The target is a phosphohistidine phosphatase from a Verrucomicrobiales bacterium, and the sequence here may be just one domain of it. The site combines a beta strand near its C-terminus, neighboring loops and part of a helix.

Target sequence: MADKHLILVRHAKSSWTDPRLPDHDRPLNARGMRNAPLMGARVQALGILADALITSSALRARTTAEHFLDALDPTPAKLRVEWDLYHADVATWLAFMETLPDTWSSVMAFGHNPGLTELAADVWDLPVNNVPTCGVLCLTFTGPTWKETATRHPVTALFDYPKNPSNLPEVLR

Starting 79-residue minibinder: MLYRLIYVLEDGRTGWIDGRNLPEMVLQARNAARALGLDGVEFWVADASQRRPASPERARRLSPEEAAAMAEAVEERQR

The predicted pose of the binder on its target:
Amino acid sequence: MADKHLILVRHAKSSWTDPRLPDHDRPLNARGMRNAPLMGARVQALGILADALITSSALRARTTAEHFLDALDPTPAKLRVEWDLYHADVATWLAFMETLPDTWSSVMAFGHNPGLTELAADVWDLPVNNVPTCGVLCLTFTGPTWKETATRHPVTALFDYPKNPSNLPEVLR
Amino acid sequence: MLYRLIYVLEDGRTGWIDGRNLPEMVLQARNAARALGLDGVEFWVADASQRRPASPERARRLSPEEAAAMAEAVEERQR
């Protein structure tokens, strides 16, 4: 049975210091520059092999994705830009999943809130109230195609983020 | 019954597995933790048959003894 793996990442923290920049062009701030490689390394440690990394066109998402790609090196995966992921809503995310090649078993995608939080909480019914910047959802779906995957709930999920404590999350206490 | 097994790794990462065979799901989560070099995993179980499965606050905790027994029973059946 071929499973599909989807790793969703909200871009790392961006800078607001230059109000003249369009939203699309805002860079990561210092915290984001530290957290992106940190979270890339934590994902690499899971041993997940990504067939592709696909990012929103926003500078903050592309930069986050580049750090994740660097952390996965060596890898045959290539980073691709998908303009539709810029502030994608739930419907856009699901349509995007349907377009993915079925020869890809594992895809890492970089995007924005509120769409990512709404996918997790409202579509997939995961107990996640918010996906923070550089938050990572590692999801497994049963099914041989991305079209089928886009209509299903994940059968496994792992959620991590930069400020995740080394002890139990408070939400589980 | 459709279960949601919620697990928290020693390093704070949180995972979920949905399925119908709770002992196998427990073993799967323990194996995932071991692959990361982690020994401790805490577990909660909720009924996942509803559209919004219970939050962690509404889930029942599995004791370490229950979790170990479930995993061991699966390993013995698979030998």

Every structure and binding effect below is computed, so however plausible, each is only a prediction. Each candidate mutates the reference, meaning the best binder so far. At first that is the starting design, which has no reliable pose on the target.

The first candidate is T14V+A54S, in the binder's second strand and a loop, where the old residues have no assignable contacts. In this model, it appears no better or worse at binding, and the reference stays. V14 forms a backbone hydrogen bond with target F159 and touches P169, while S54 meets target P127, but these contacts bring no clear benefit.

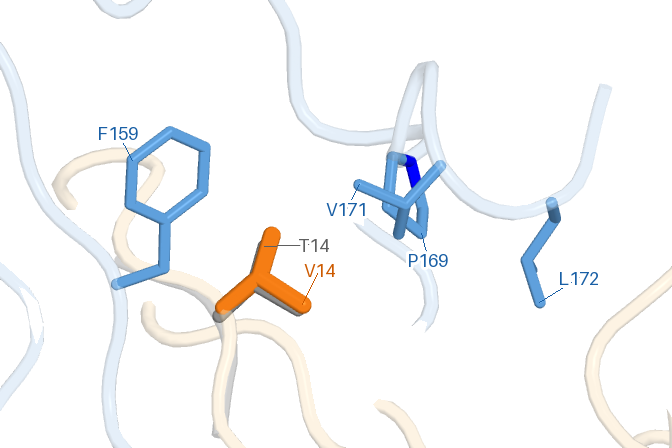
T14V near target F159, P169 and L172, with the old side chain gray, the new one orange and target residues blue. In every panel, a dashed line is a polar contact in that particular model; only those that persist from model to model count as bonds in the text.

V8E+R13A+W44Y changes each of the binder's three strands, again with no known contacts to start from. With these in place, the target is predicted to be engaged less well. No dependable pose emerges to explain why.

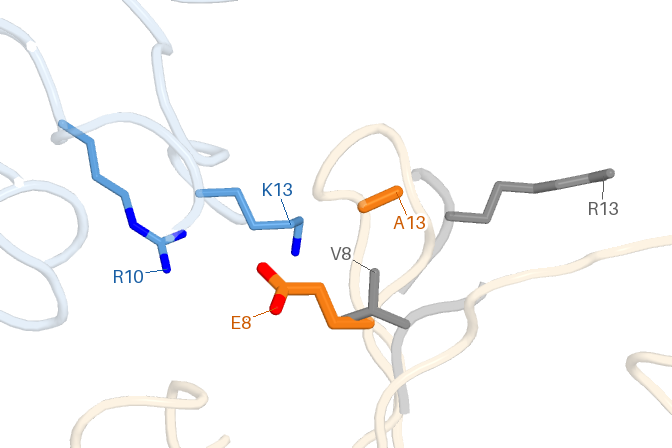
V8E and R13A near target R10 and K13, with the old binder laid onto the new pose.

R13A+W16Y alters two second-strand residues whose partners are likewise unknown. My read of the prediction is a probable loss in affinity. The pose remains unresolved, so the cause does too.

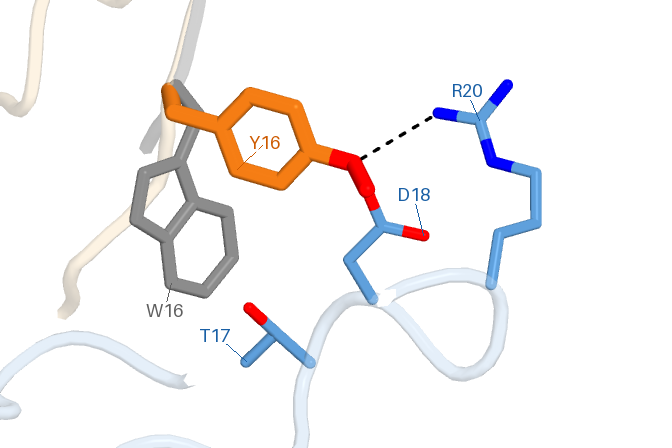
W16Y near target T17, D18 and R20, with the old binder laid onto the new pose.

R13P+E42R changes the second and third strands of the still unplaced binder. Bearing both, it is predicted to bind more strongly and becomes the reference. P13 rests against target L158 and D160, and binder R42 grazes target L172 and R173. Proline may stiffen the start of the strand, though neither mutation can be credited alone.

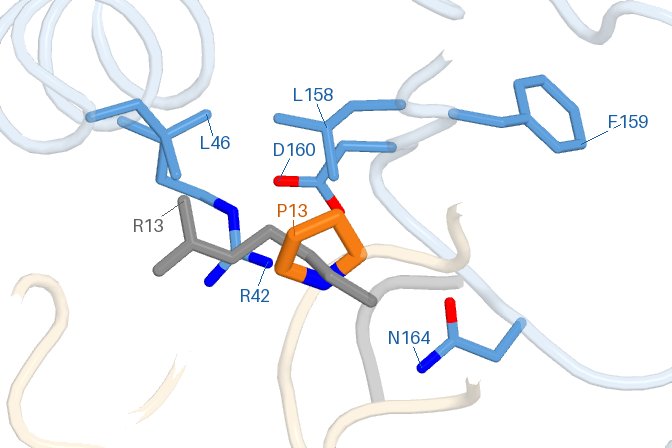
R13P near target L158, F159 and D160.

A35R+F43E replaces residues in the first helix and third strand, neither in steady contact with the target. The computed outcome is positive for binding, and both are carried forward. R35 hydrogen-bonds to the backbone of target L46, while E43 stays out of contact. Arginine's reach is a plausible explanation, but E43 could help indirectly.

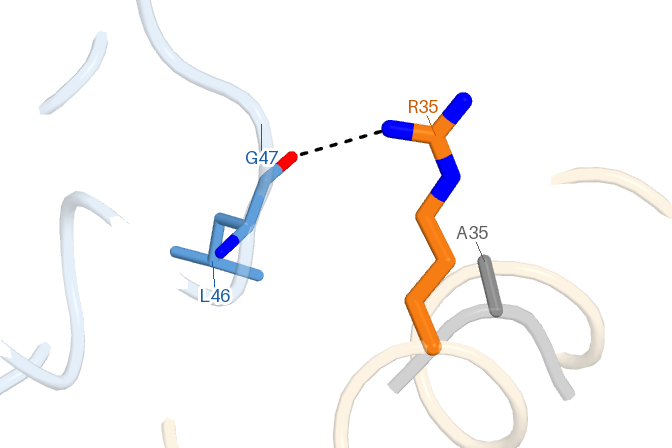
A35R near target L46 and G47.

In T14M+D18Y+L36K, the old T14 pairs backbones with target F159 and touches L168, D18 pairs with target V155, and L36 leans on target L46. The modelled binder appears far worse at binding, with no reliable pose. Bulk along the paired strand or charge at a greasy contact could be responsible.

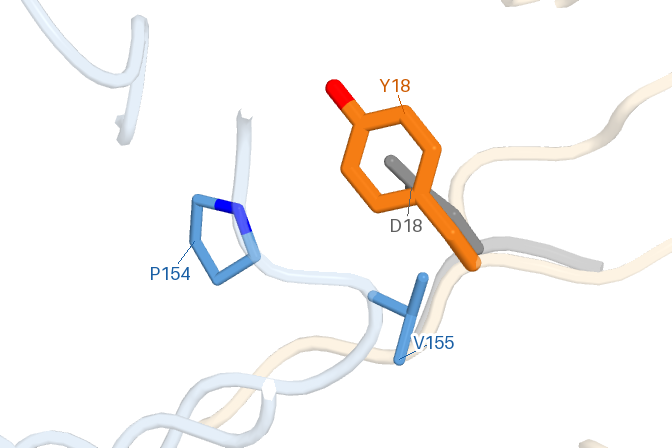
D18Y near target P154 and V155, laid onto the earlier design's pose.

E57F changes a loop residue that lies against target V171. With it in place, predicted engagement is much poorer and the pose becomes uncertain. A ring beside valine sounds reasonable, but perhaps this loop needs a flexible, polar side chain.

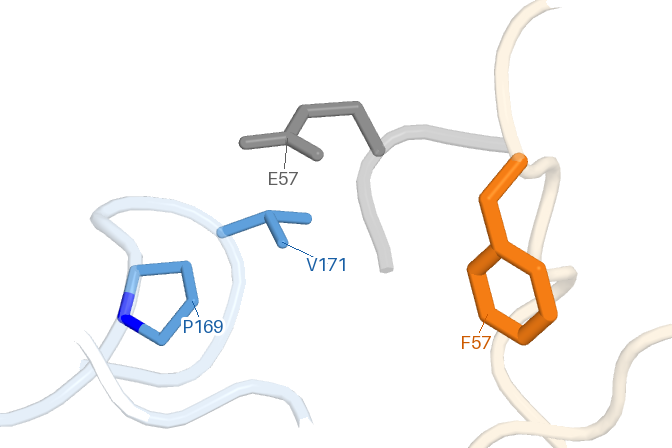
E57F near target P169 and V171, laid onto the earlier design's pose.

G15A+R42E involves a glycine that brushes target A157 and L158, and an arginine now hydrogen-bonded to the backbone of target L172 and R173. I read the prediction as a large loss in affinity, with no settled pose. Glutamate cannot donate arginine's hydrogen bonds, and alanine's methyl may crowd the paired strands.

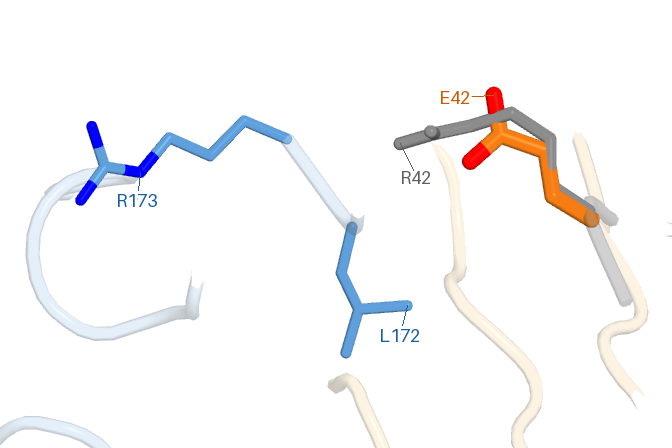
R42E near target L172 and R173, laid onto the earlier design's pose.

P13A+T14R replaces the proline on target L158 and D160 and the threonine paired with target F159. This binder is expected to bind far less strongly, and it cannot be placed reliably. Lost rigidity or a long charged side chain in nonpolar surroundings might explain it.

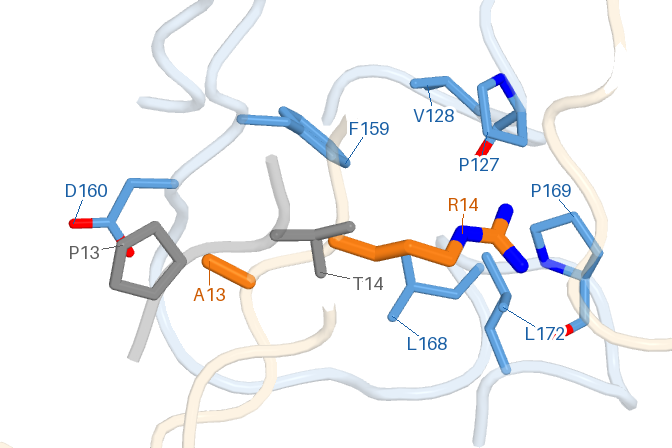
P13A and T14R near target F159, D160 and L168, laid onto the earlier design's pose.

R4K+R42K swaps two arginines, one skimming target D125 and the other bonded to the backbone of target L172 and R173. The computed outcome is strongly negative, and no clear pose survives. Charge is preserved, so arginine's shape or hydrogen bonding probably matters at one position or both.

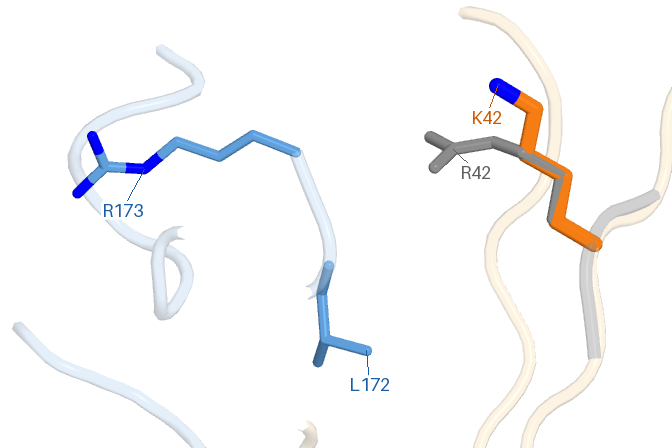
R42K near target L172 and R173, laid onto the earlier design's pose.

T14Y+W44Y+R51K changes the threonine paired with target F159, a tryptophan on target L172 and a loop arginine without steady contacts. Modelled binding appears about the same, so the reference stays. Y14 keeps the pairing, bonds to the backbone of target P127 and lies against F159, Y161 and P169. Y44 leaves the target, and binder R42 loses its bond to target L172, so gains and losses may cancel.

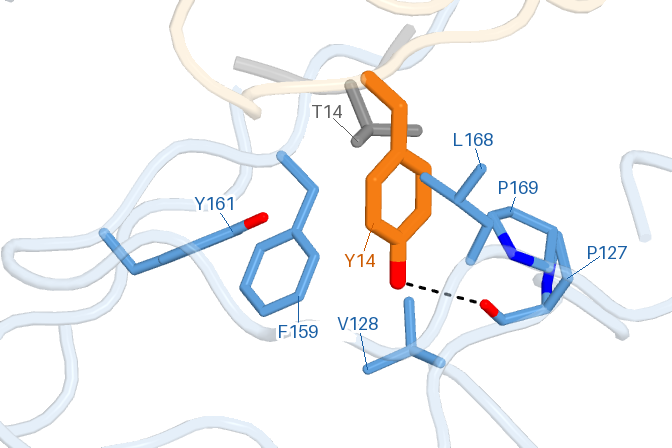
T14Y near target P127, F159, Y161 and P169.

W16F shrinks a residue that pairs backbones with target A157 and nestles against P127, V128, A157 and F159. With phenylalanine in place, the target is predicted to be engaged better, making this the reference. The pairing holds, while the ring settles among target L126, P154, V155, T156 and A157. The smaller, wholly nonpolar ring seems to suit this patch, even though binder I6, T14 and R42 each give up a contact.

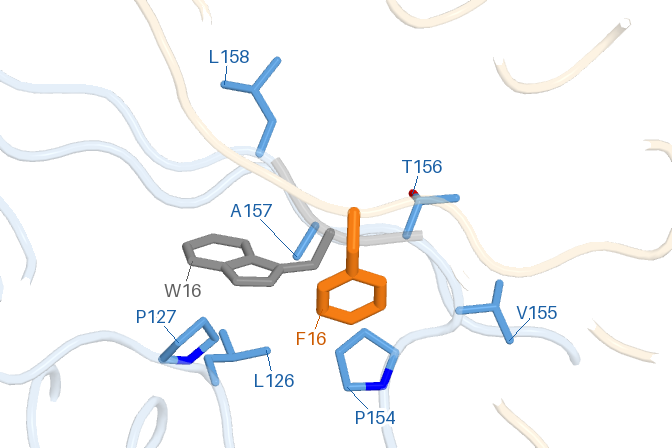
W16F near target L126, P127 and P154 through L158.

T14V alone replaces a hydroxyl with a methyl at the residue paired with target F159. My read is a large drop in predicted affinity. V14 keeps the pairing and touches target L172, but the pose shifts, moving binder F16 off target V155 and T156 toward P127 and V128. That displacement may be the cost.

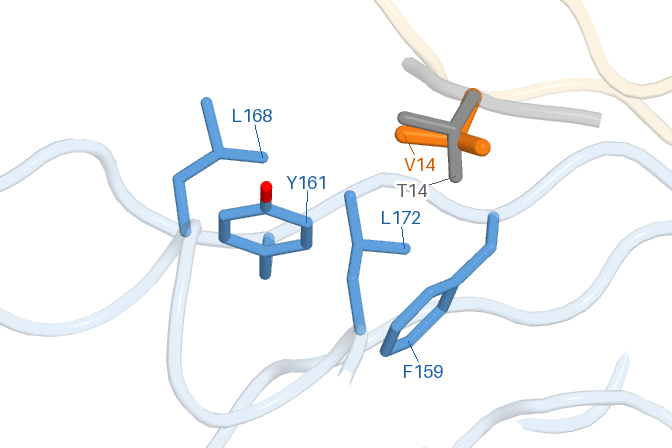
T14V near target F159, Y161, L168 and L172.

T14V+Q50G+P64D combines the same swap beside target F159 with changes to a loop and the second helix, at residues lacking steady contacts. Bearing all three, the binder is predicted to bind more strongly and becomes the reference. V14 keeps its pairing. Binder Y7 gains target L158, D11 forms a salt bridge with target R42, and G12 trades a hydrogen bond to target K163 for one to Y161. G50 and D64 stay out of contact, yet valine alone fared poorly, so one or both presumably act through the binder's conformation.

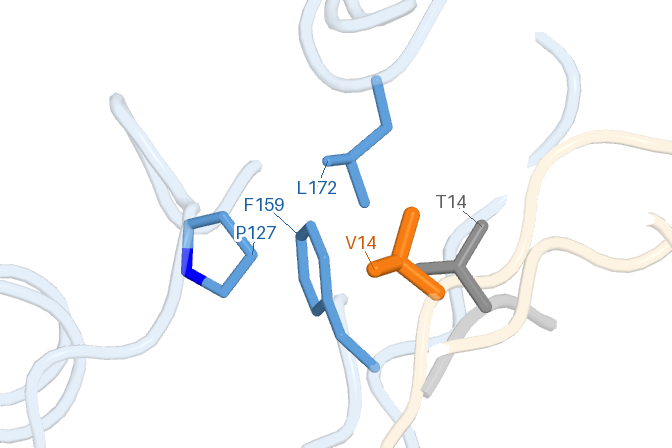
T14V near target P127, F159 and L172.

I17L changes the branching of a side chain resting on target T156. The computed outcome is strongly negative for binding. L17 still touches T156, but the D11 salt bridge and the G12 bond to target Y161 disappear, and F16 slides from target L126 to P127. Beta-branched isoleucine favors strands and may hold this one in position better.

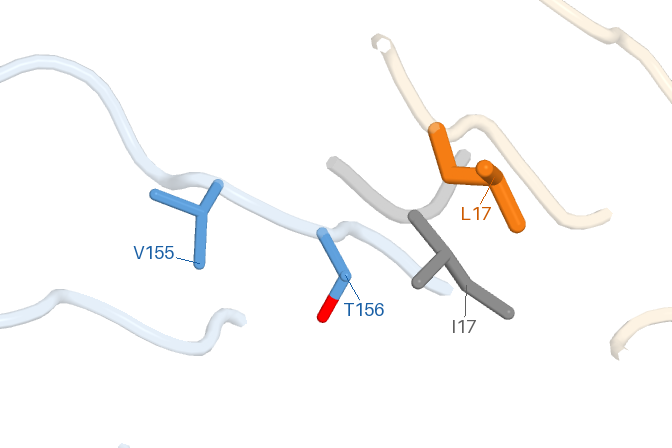
I17L near target V155 and T156.

V8I+F16D+R35Q alters the valine on target L172, the ring beside target L126 and the arginine bonded to target L46. In this model, binding appears far worse and the pose is unresolved. A charge in the ring's nonpolar patch is the likeliest cause, though it is not tested alone.

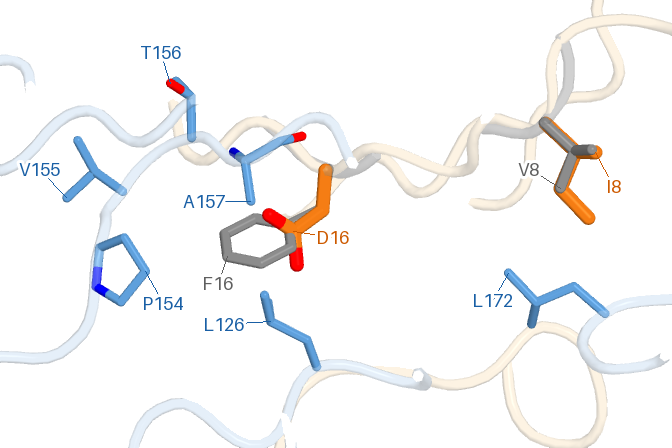
V8I and F16D near target L126, V155, A157 and L172, laid onto the earlier design's pose.

L36F+R42K changes a leucine against target R42 and L46, plus the binder arginine grazing target L172 and R173. Predicted engagement is much weaker than for the reference. The pose shifts: F36 touches target L46 and L158, K42 skims target P165, and the recently gained Y7, D11 and G12 contacts vanish. Either the larger ring or the lysine could be unseating the binder.

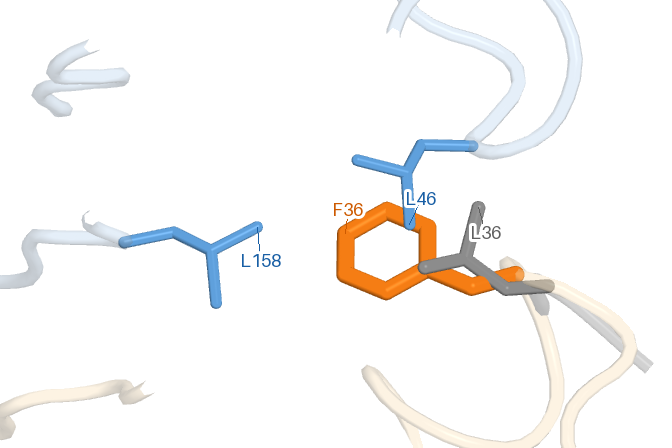
L36F near target L46 and L158, with the old binder laid onto the new pose.

The best design overall carries R13P+T14V+W16F+A35R+E42R+F43E+Q50G+P64D. It is predicted to bind far better than the start, with a confidently modelled interface.

Final sequence: MLYRLIYVLEDGPVGFIDGRNLPEMVLQARNAARRLGLDGVREWVADASGRRPASPERARRLSDEEAAAMAEAVEERQR

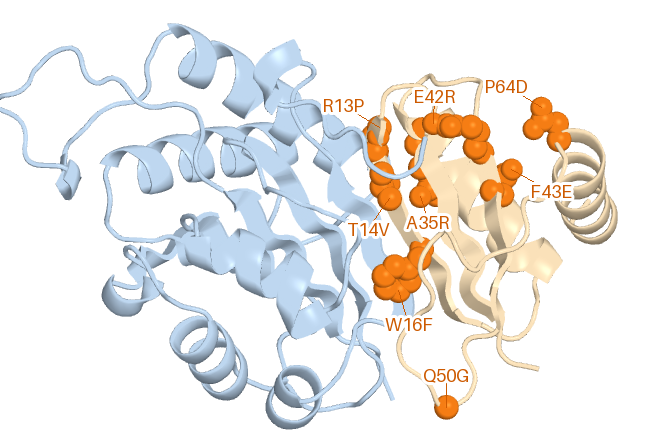
The final complex, with the target pale blue, the binder pale orange and side chains that differ from the start as orange spheres.

For this target, the predictions favor strand pairing, with the backbones of binder positions 14, 16 and 18 bonded to target F159, A157 and V155. The clearest side-chain preferences are phenylalanine over tryptophan at 16, against target L126 and its neighbors, and isoleucine over leucine at 17, on target T156. Position 14 depends on context: threonine, tyrosine and valine all keep the pairing, but valine features in a gain only alongside Q50G+P64D.

Around that strand, the favored design puts nonpolar I6, V8 and P56 on target L172, Y7 on target L158, P13 on target D160 and acidic D11 opposite target R42, while G12 bonds to target Y161. Binder R35 and L36 hold the target's helix at L46. The predictions argue against phenylalanine at 57. Less certainly, since these changes came in combinations, they discourage charge at 14, 16 or 36, enlarging G15 and replacing the binder's R42, even with lysine.